Side-chain edits to an antibody Fv directed at a Lachnospiraceae sigma factor

The target was a sigma factor from Lachnospiraceae.

Target sequence (residues cited without a prefix): MTKEQLGSLILDSERQLYSTAKTILFSDYDCADAIQETIVKAFSNVGTLKNDNYARTWLIRILINECYSLVRKSSKFIPLENLADRQEPESEKQRITVNCIQP

Starting Fv (heavy chain H: and light chain L:, each numbered sequentially): VH: QVQLQQSGPELVRPGVSVKISCKGSGYSSKFQLIHWVKQSHAESLEWIGVIITGIGVTNYNQKFKDKATMTVDISSSTAYLELARLTSEDSAIYYCARSILHKNAFEYWGQGTLVTVSS VL: DIVMTQTPKFLLVSAGDKVTITCKASQSVINYLTWYQQKPGQSPKLLIYYDSNRYTGVPDRFTGSGYGTDFTFTISTVQAEDLAVYFCQQTFNRPYTFGGGTKVEIK

The predicted pose of the binder on its target:
Amino acid sequence: MTKEQLGSLILDSERQLYSTAKTILFSDYDCADAIQETIVKAFSNVGTLKNDNYARTWLIRILINECYSLVRKSSKFIPLENLADRQEPESEKQRITVNCIQP
Amino acid sequence: QVQLQQSGPELVRPGVSVKISCKGSGYSSKFQLIHWVKQSHAESLEWIGVIITGIGVTNYNQKFKDKATMTVDISSSTAYLELARLTSEDSAIYYCARSILHKNAFEYWGQGTLVTVSS
Amino acid sequence: DIVMTQTPKFLLVSAGDKVTITCKASQSVINYLTWYQQKPGQSPKLLIYYDSNRYTGVPDRFTGSGYGTDFTFTISTVQAEDLAVYFCQQTFNRPYTFGGGTKVEIK
Repeated sequence: MTKEQLGSLILDSERQLYSTAKTILFSDYDCADAIQETIVKAFSNVGTLKNDNYARTWLIRILINECYSLVRKSSKFIPLENLADRQEPESEKQRITVNCIQP
Repeated sequence: QVQLQQSGPELVRPGVSVKISCKGSGYSSKFQLIHWVKQSHAESLEWIGVIITGIGVTNYNQKFKDKATMTVDISSSTAYLELARLTSEDSAIYYCARSILHKNAFEYWGQGTLVTVSS
Repeated sequence: DIVMTQTPKFLLVSAGDKVTITCKASQSVINYLTWYQQKPGQSPKLLIYYDSNRYTGVPDRFTGSGYGTDFTFTISTVQAEDLAVYFCQQTFNRPYTFGGGTKVEIK
């Protein structure tokens, strides 16, 4: 895949990139930041893409990783809701909660 | 705050080329979308294309593919539009405009560069 | 290319009047429809993006609505400073295309 083809794919994927980031992140600023980092990594790693047919899935995978990286940075400030779950609850899907601001 | 400063008006003869500049300011992102727009008269706007800053990747309106060349100088945060083999039909105001990917709307516009092609 | 048909081309109105401008796309653009204002001697300014979202600092009298192919832009109570040409633009598919513009004059 050429850099021109990747640039076109990024432009054509705008709707999916934003909607995907928005399911993980809460603010448009964080979404824009994650998308920016995704673009940087996509161009840096385009040579590792073996099959151009998977380019969109590959691009979205980079984005999801960037989104969760931002969530992990935010989770250094432990959300107050999560303090109640110190007992080992049975089989639950992972949910990451942003900090709550107390009055 | 983002401002786009374009180069001054151009008066040129048919057949020559012109290169218009668009200097960005007031931002920290290296991956911006800079668009170029032609305004031939008050009610005629045409999209020429987009360049992704930082990497220089371009996408052109097919109508302008043989007329326009977009480039960027990352170190100076300056985008360029080169118009080749000018004719009277190329006389227009040319704008640069910036968008961010998720809005796909042109938030910031340069002041415009008047290009006049005269015999 | 997606053709954007904008009507009317010209409006002469009094201050306080309601202005309505329509924009029709030759195929669905979903909600990727933007409205710009261009005052005399100025660059276009963004008013409305994604069909109905007002850009920062844009007064409440400017509204947008629509979906798919049919879009409407309204100035509820036009002011003297609203004298401008108004453009719609689709950003659903490249090349991005503009409507032919609507010139609004205030008498």

All structures and changes in binding were computed, and none was checked by experiment.

1. The first round tested L:R94T in CDR-L3, where the arginine formed a salt bridge with D12, hydrogen-bonded to S8 and lay against L11. The prediction was that the edit greatly weakened binding. The variant could not be placed reliably on the target, perhaps because threonine lacked the reach and charge to engage D12. The starting design remained the parent.

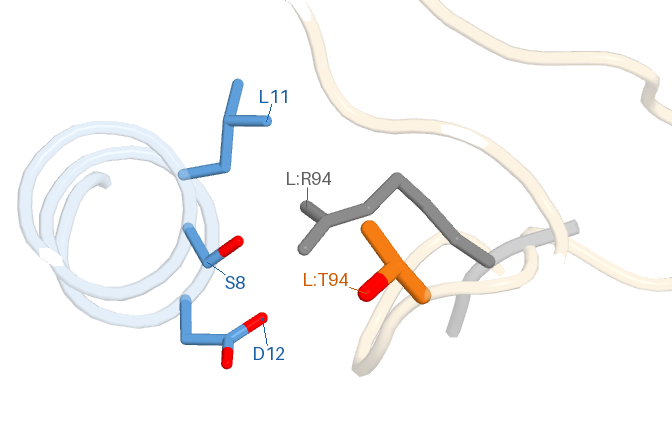
L:R94T beside S8, L11 and D12, with the old side chain in gray, the new one in orange and target residues in blue. In every panel, a dashed line is a polar contact in that particular model; the text counts only contacts that most of the models share.

2. H:V50F + L:R94K replaced the same arginine along with a CDR-H2 valine that grazed L11. With these edits, the binder ranked far below the parent in predicted binding. No dependable binding mode emerged. Lysine may have been a poor stand-in despite its charge, or phenylalanine may have crowded L11.

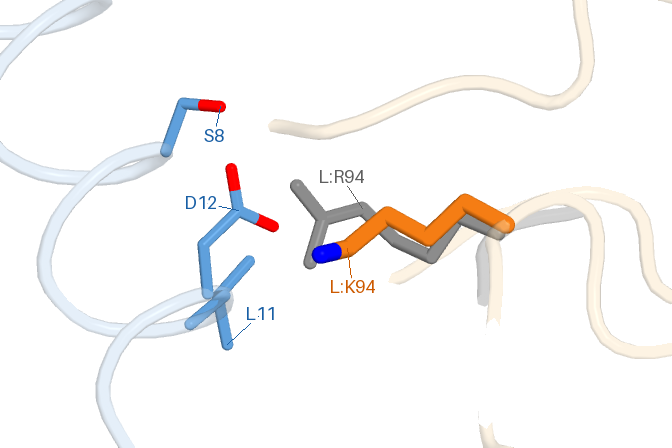
L:R94K beside S8, L11 and D12, with the variant superimposed on the parent's pose.

3. H:F31K altered a CDR-H1 residue that rested on Q36, I39 and V40 and hydrogen-bonded to Q36 through its backbone. The edit sharply reduced predicted affinity. The structure of the complex was uncertain, but a charge was probably costly to bury against the nonpolar I39 and V40.

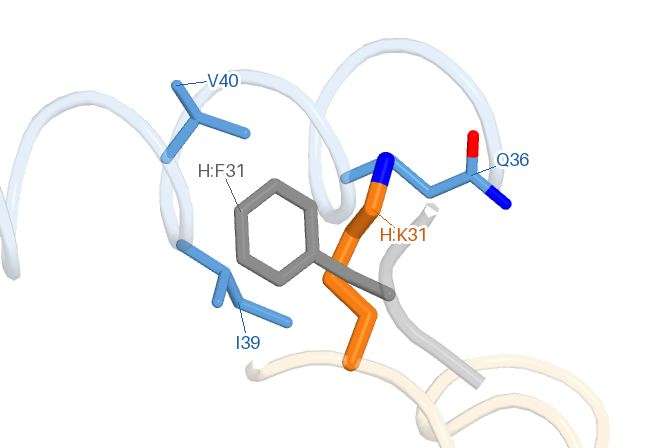
H:F31K beside Q36, I39 and V40.

4. H:F31P + L:N93G changed that phenylalanine again, together with a CDR-L3 asparagine that had no stable target contact. When both were applied, binding was expected to strengthen, and this design became the parent. H:P31 preserved the packing and backbone bond, while L:G93 stayed out of steady contact. H:K30 gained a salt bridge with D33 and contact with Q36, and L:N31 gained a hydrogen bond to R15. Proline may have stiffened the loop while keeping it nonpolar, although neither edit was tested alone.

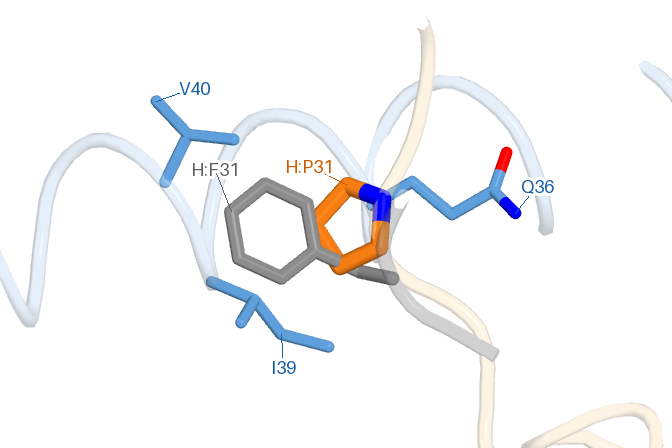
H:F31P beside Q36, I39 and V40.

5. H:P31G + L:Y32V removed the proline lying on Q36, I39 and V40 and a CDR-L1 tyrosine lying on R15. Computed binding strength was lower than for the parent. Both new residues only brushed those partners, and L:N31 touched R15 without its hydrogen bond. Thinner packing at either site could have caused the loss.

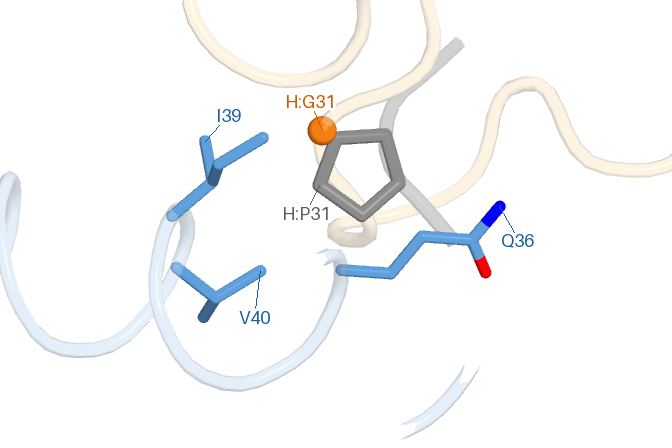
H:P31G beside Q36, I39 and V40.

6. H:L101I swapped a CDR-H3 leucine in contact with E14 and I35 for its isomer. The binding prediction was essentially no change, and the parent was kept. Isoleucine met the same residues, suggesting that either branching pattern fitted.

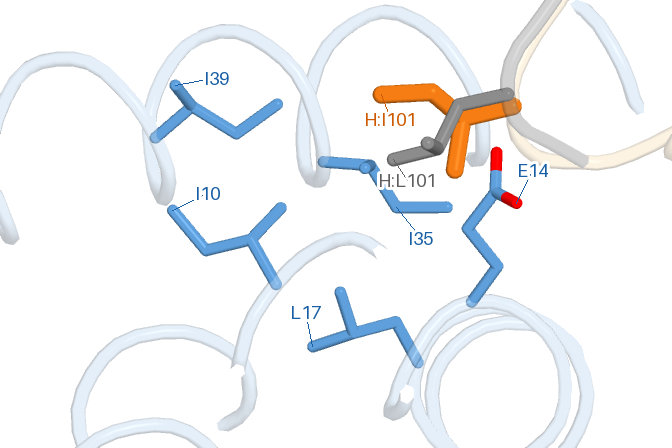
H:L101I among I10, E14, L17, I35 and I39.

7. L:Y32M replaced the tyrosine resting against R15. The estimate was that binding stayed about the same, and the edit was not carried forward. Methionine maintained the contact, and L:I30 also reached R15. A long side chain apparently sufficed here without an aromatic ring.

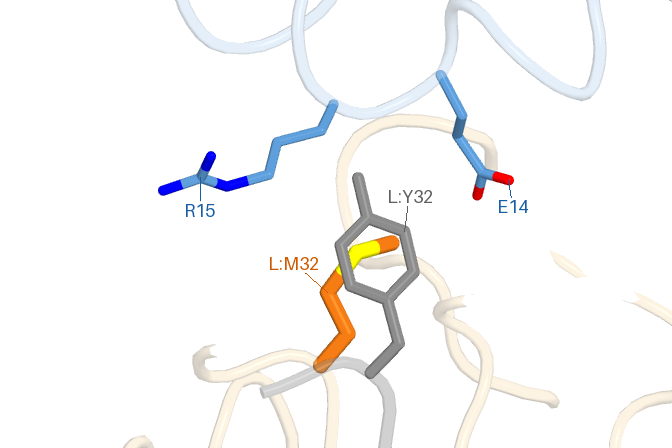
L:Y32M beside E14 and R15.

8. H:L33Y + H:V57L enlarged a CDR-H1 leucine touching L11 and a CDR-H2 valine touching K3 and F43. With this pair, the binder was predicted to rank far below the parent. Its placement was too uncertain to assign contacts. One or both sites may have lacked room for a larger residue.

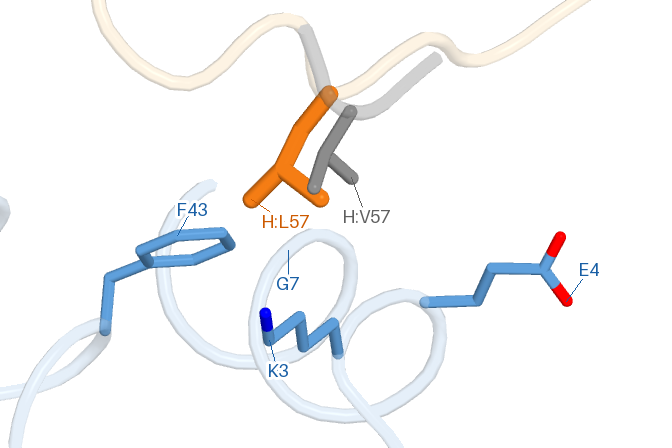
H:V57L among K3, E4, G7 and F43.

9. H:I55E put an acidic residue in CDR-H2, where isoleucine had leaned on F43. The edit improved predicted affinity and was carried into the new parent. Glutamate still touched F43 and added a salt bridge with K3. Its methylene groups probably preserved the packing while its carboxylate paired with the lysine.

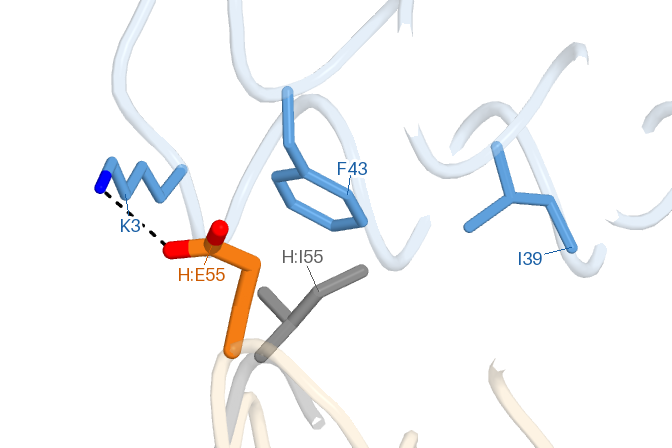
H:I55E beside K3, I39 and F43.

10. H:K30N + H:V57S replaced the lysine that paired with D33 and touched Q36, and the valine against K3 and F43. When these were applied, binding was expected to weaken greatly. No reliable complex was obtained. Loss of the charge pair, of nonpolar cover on F43, or of both was a plausible cause.

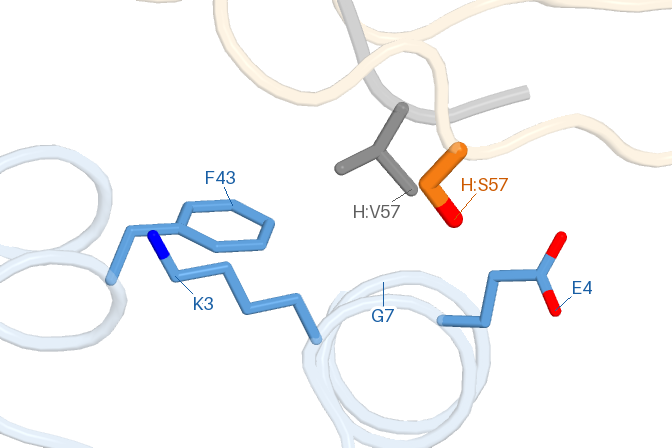
H:V57S among K3, E4, G7 and F43.

11. H:P31Y + H:H102R changed the proline on Q36, I39 and V40 and a CDR-H3 histidine against Y18. Modelled binding strength was far lower than for the parent. The binder shifted, and H:Y31 kept the backbone bond to Q36 but lay against I39, V40 and F43. H:R102 touched Y18 and formed a salt bridge with D28. These contacts did not explain the loss, though added bulk at either site may have forced a poorer overall fit.

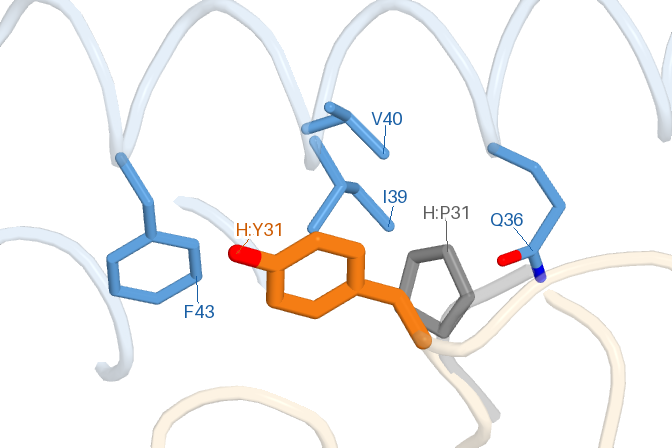
H:P31Y beside Q36, I39, V40 and F43.

12. L:R94P replaced the arginine that, in this parent, touched L11 and paired with D12. The binding prediction was a large loss. Proline made no lasting target contact, and the binder moved. H:I52 traded F43 for L11, H:V57 traded K3 for G7, and L:Y49 gained a hydrogen bond to D28 as L:N31 lost its bond to R15. The arginine appeared to help anchor the binder's orientation.

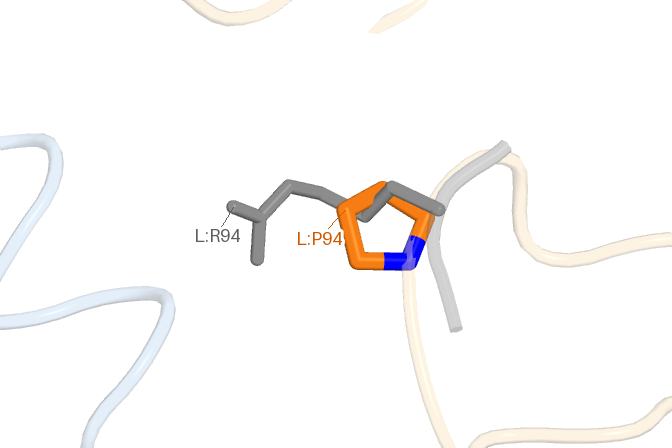
L:R94P with the parent superimposed on the new pose and no target residue near enough to be drawn.

13. H:H102G removed the histidine side chain that lay against Y18. The prediction was that this strengthened binding, and the variant became the parent. The binder shifted, and the glycine backbone hydrogen-bonded to E14. H:K103 gained a salt bridge with D28, and L:Y50 came to rest on R15. Glycine's small size and backbone freedom probably let CDR-H3 settle more favorably.

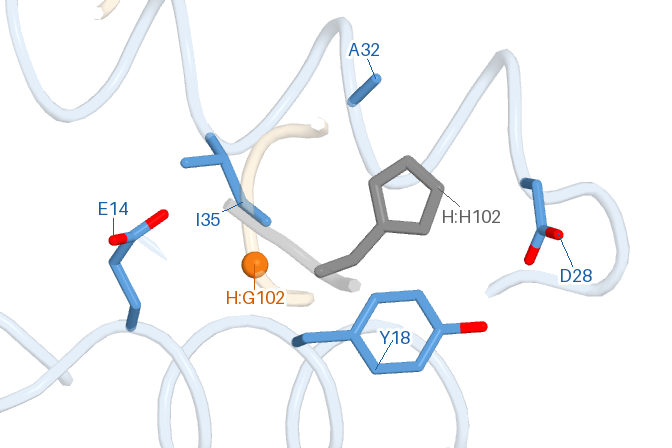
H:H102G among E14, Y18, D28, A32 and I35.

14. H:I52L moved the branch point of a CDR-H2 side chain touching G7 and F43. With this edit, the binder ranked below the parent in computed binding. Leucine reached I10, I39 and F43, and other binder residues gained contacts with G7, L17 and Y18. However, H:L33 and H:V50 lost their packing against L11, as did H:P31 against Q36. The lost contacts seemingly mattered more than the new ones.

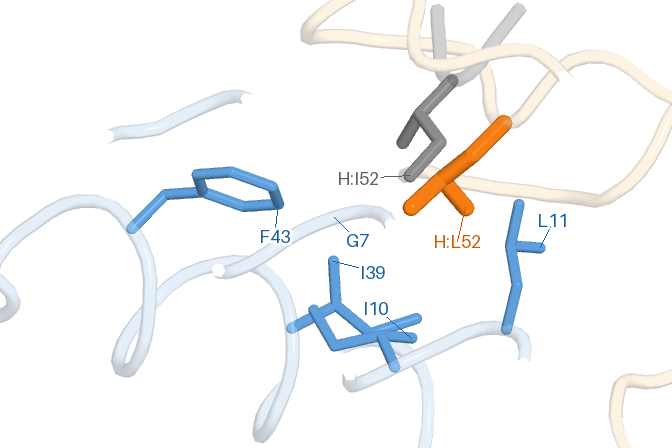
H:I52L among G7, I10, L11, I39 and F43.

15. L:Y50L + L:R94E changed the CDR-L2 tyrosine on R15 and reversed the charge of the residue engaging L11 and D12. The pair greatly lowered predicted affinity. L:L50 touched Y18 instead, and L:E94 found no stable partner. Among other rearrangements, the hydrogen bond to R15 passed from L:N31 to the backbone of L:F92. Loss of the D12 salt bridge, perhaps with repulsion, fitted the earlier rounds, but the effect of L:Y50L could not be separated.

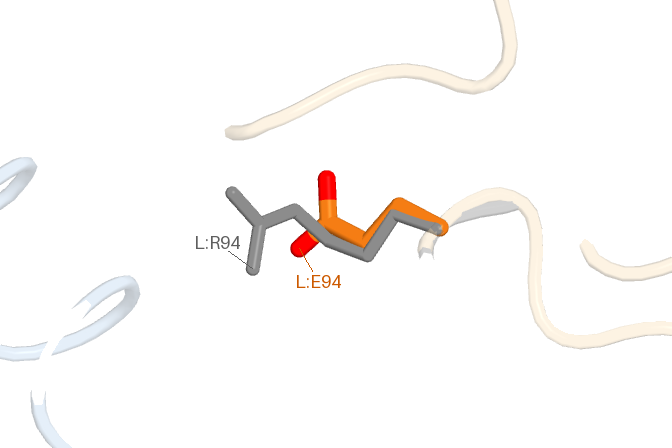
L:R94E with the parent superimposed on the new pose and no target residue near enough to be drawn.

16. H:I100K introduced a positive charge at a CDR-H3 position that grazed E14. When it was applied, binding was expected to weaken greatly, so the parent was kept. Lysine did not pair with E14 and only skimmed A32, while H:G102 lost its backbone bond to E14. The isoleucine may have supported the loop's shape despite its marginal target contact.

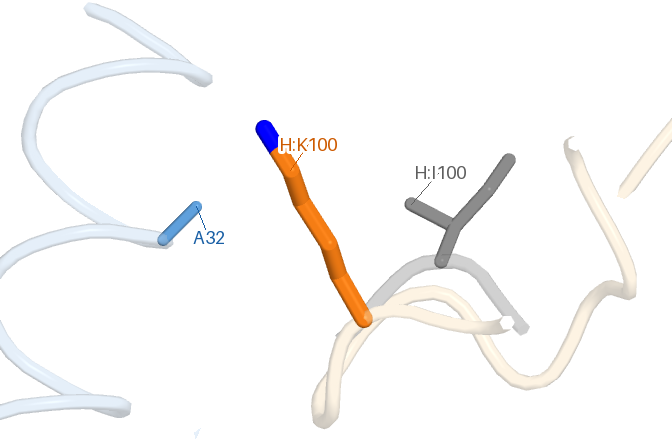
H:I100K beside A32.

The best design was that of round 13, carrying H:F31P + H:I55E + H:H102G + L:N93G. It was predicted to bind far better than the starting Fv, and its interface was modelled with confidence.

Final sequence: VH: QVQLQQSGPELVRPGVSVKISCKGSGYSSKPQLIHWVKQSHAESLEWIGVIITGEGVTNYNQKFKDKATMTVDISSSTAYLELARLTSEDSAIYYCARSILGKNAFEYWGQGTLVTVSS VL: DIVMTQTPKFLLVSAGDKVTITCKASQSVINYLTWYQQKPGQSPKLLIYYDSNRYTGVPDRFTGSGYGTDFTFTISTVQAEDLAVYFCQQTFGRPYTFGGGTKVEIK

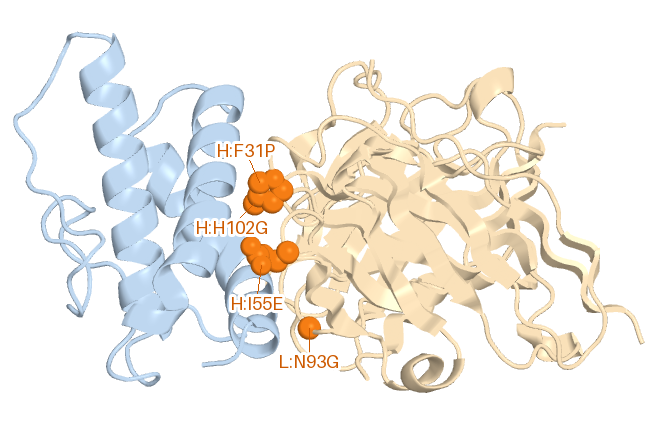
The whole final complex, with the target in pale blue, the binder in pale orange and side chains that differ from the start as orange spheres.

Overall, the predictions favored nonpolar packing combined with well-placed charges. H:P31 covered Q36, I39 and V40, H:L33 and H:V50 covered L11, and H:I52 and H:V57 covered F43. Leucine or isoleucine at H:101 served against I35. The salt bridges joined L:R94 to D12, H:K30 to D33, H:E55 to K3 and H:K103 to D28. Arginine at L:94 had the strongest support, since every variant lacking it fared far worse in predicted binding. Glycine was favored at H:102, where the backbone met E14. R15 was held by a hydrogen bond from L:N31 and by large side chains at L:50 and L:32, the latter accepting tyrosine or methionine.

The predictions argued against lysine at H:31 or H:100 and against leucine at H:52. On the weaker evidence of paired edits, they also discouraged aromatic bulk at H:33 or H:50, replacing H:V57 or H:K30, and reducing side-chain cover at H:31 and L:32.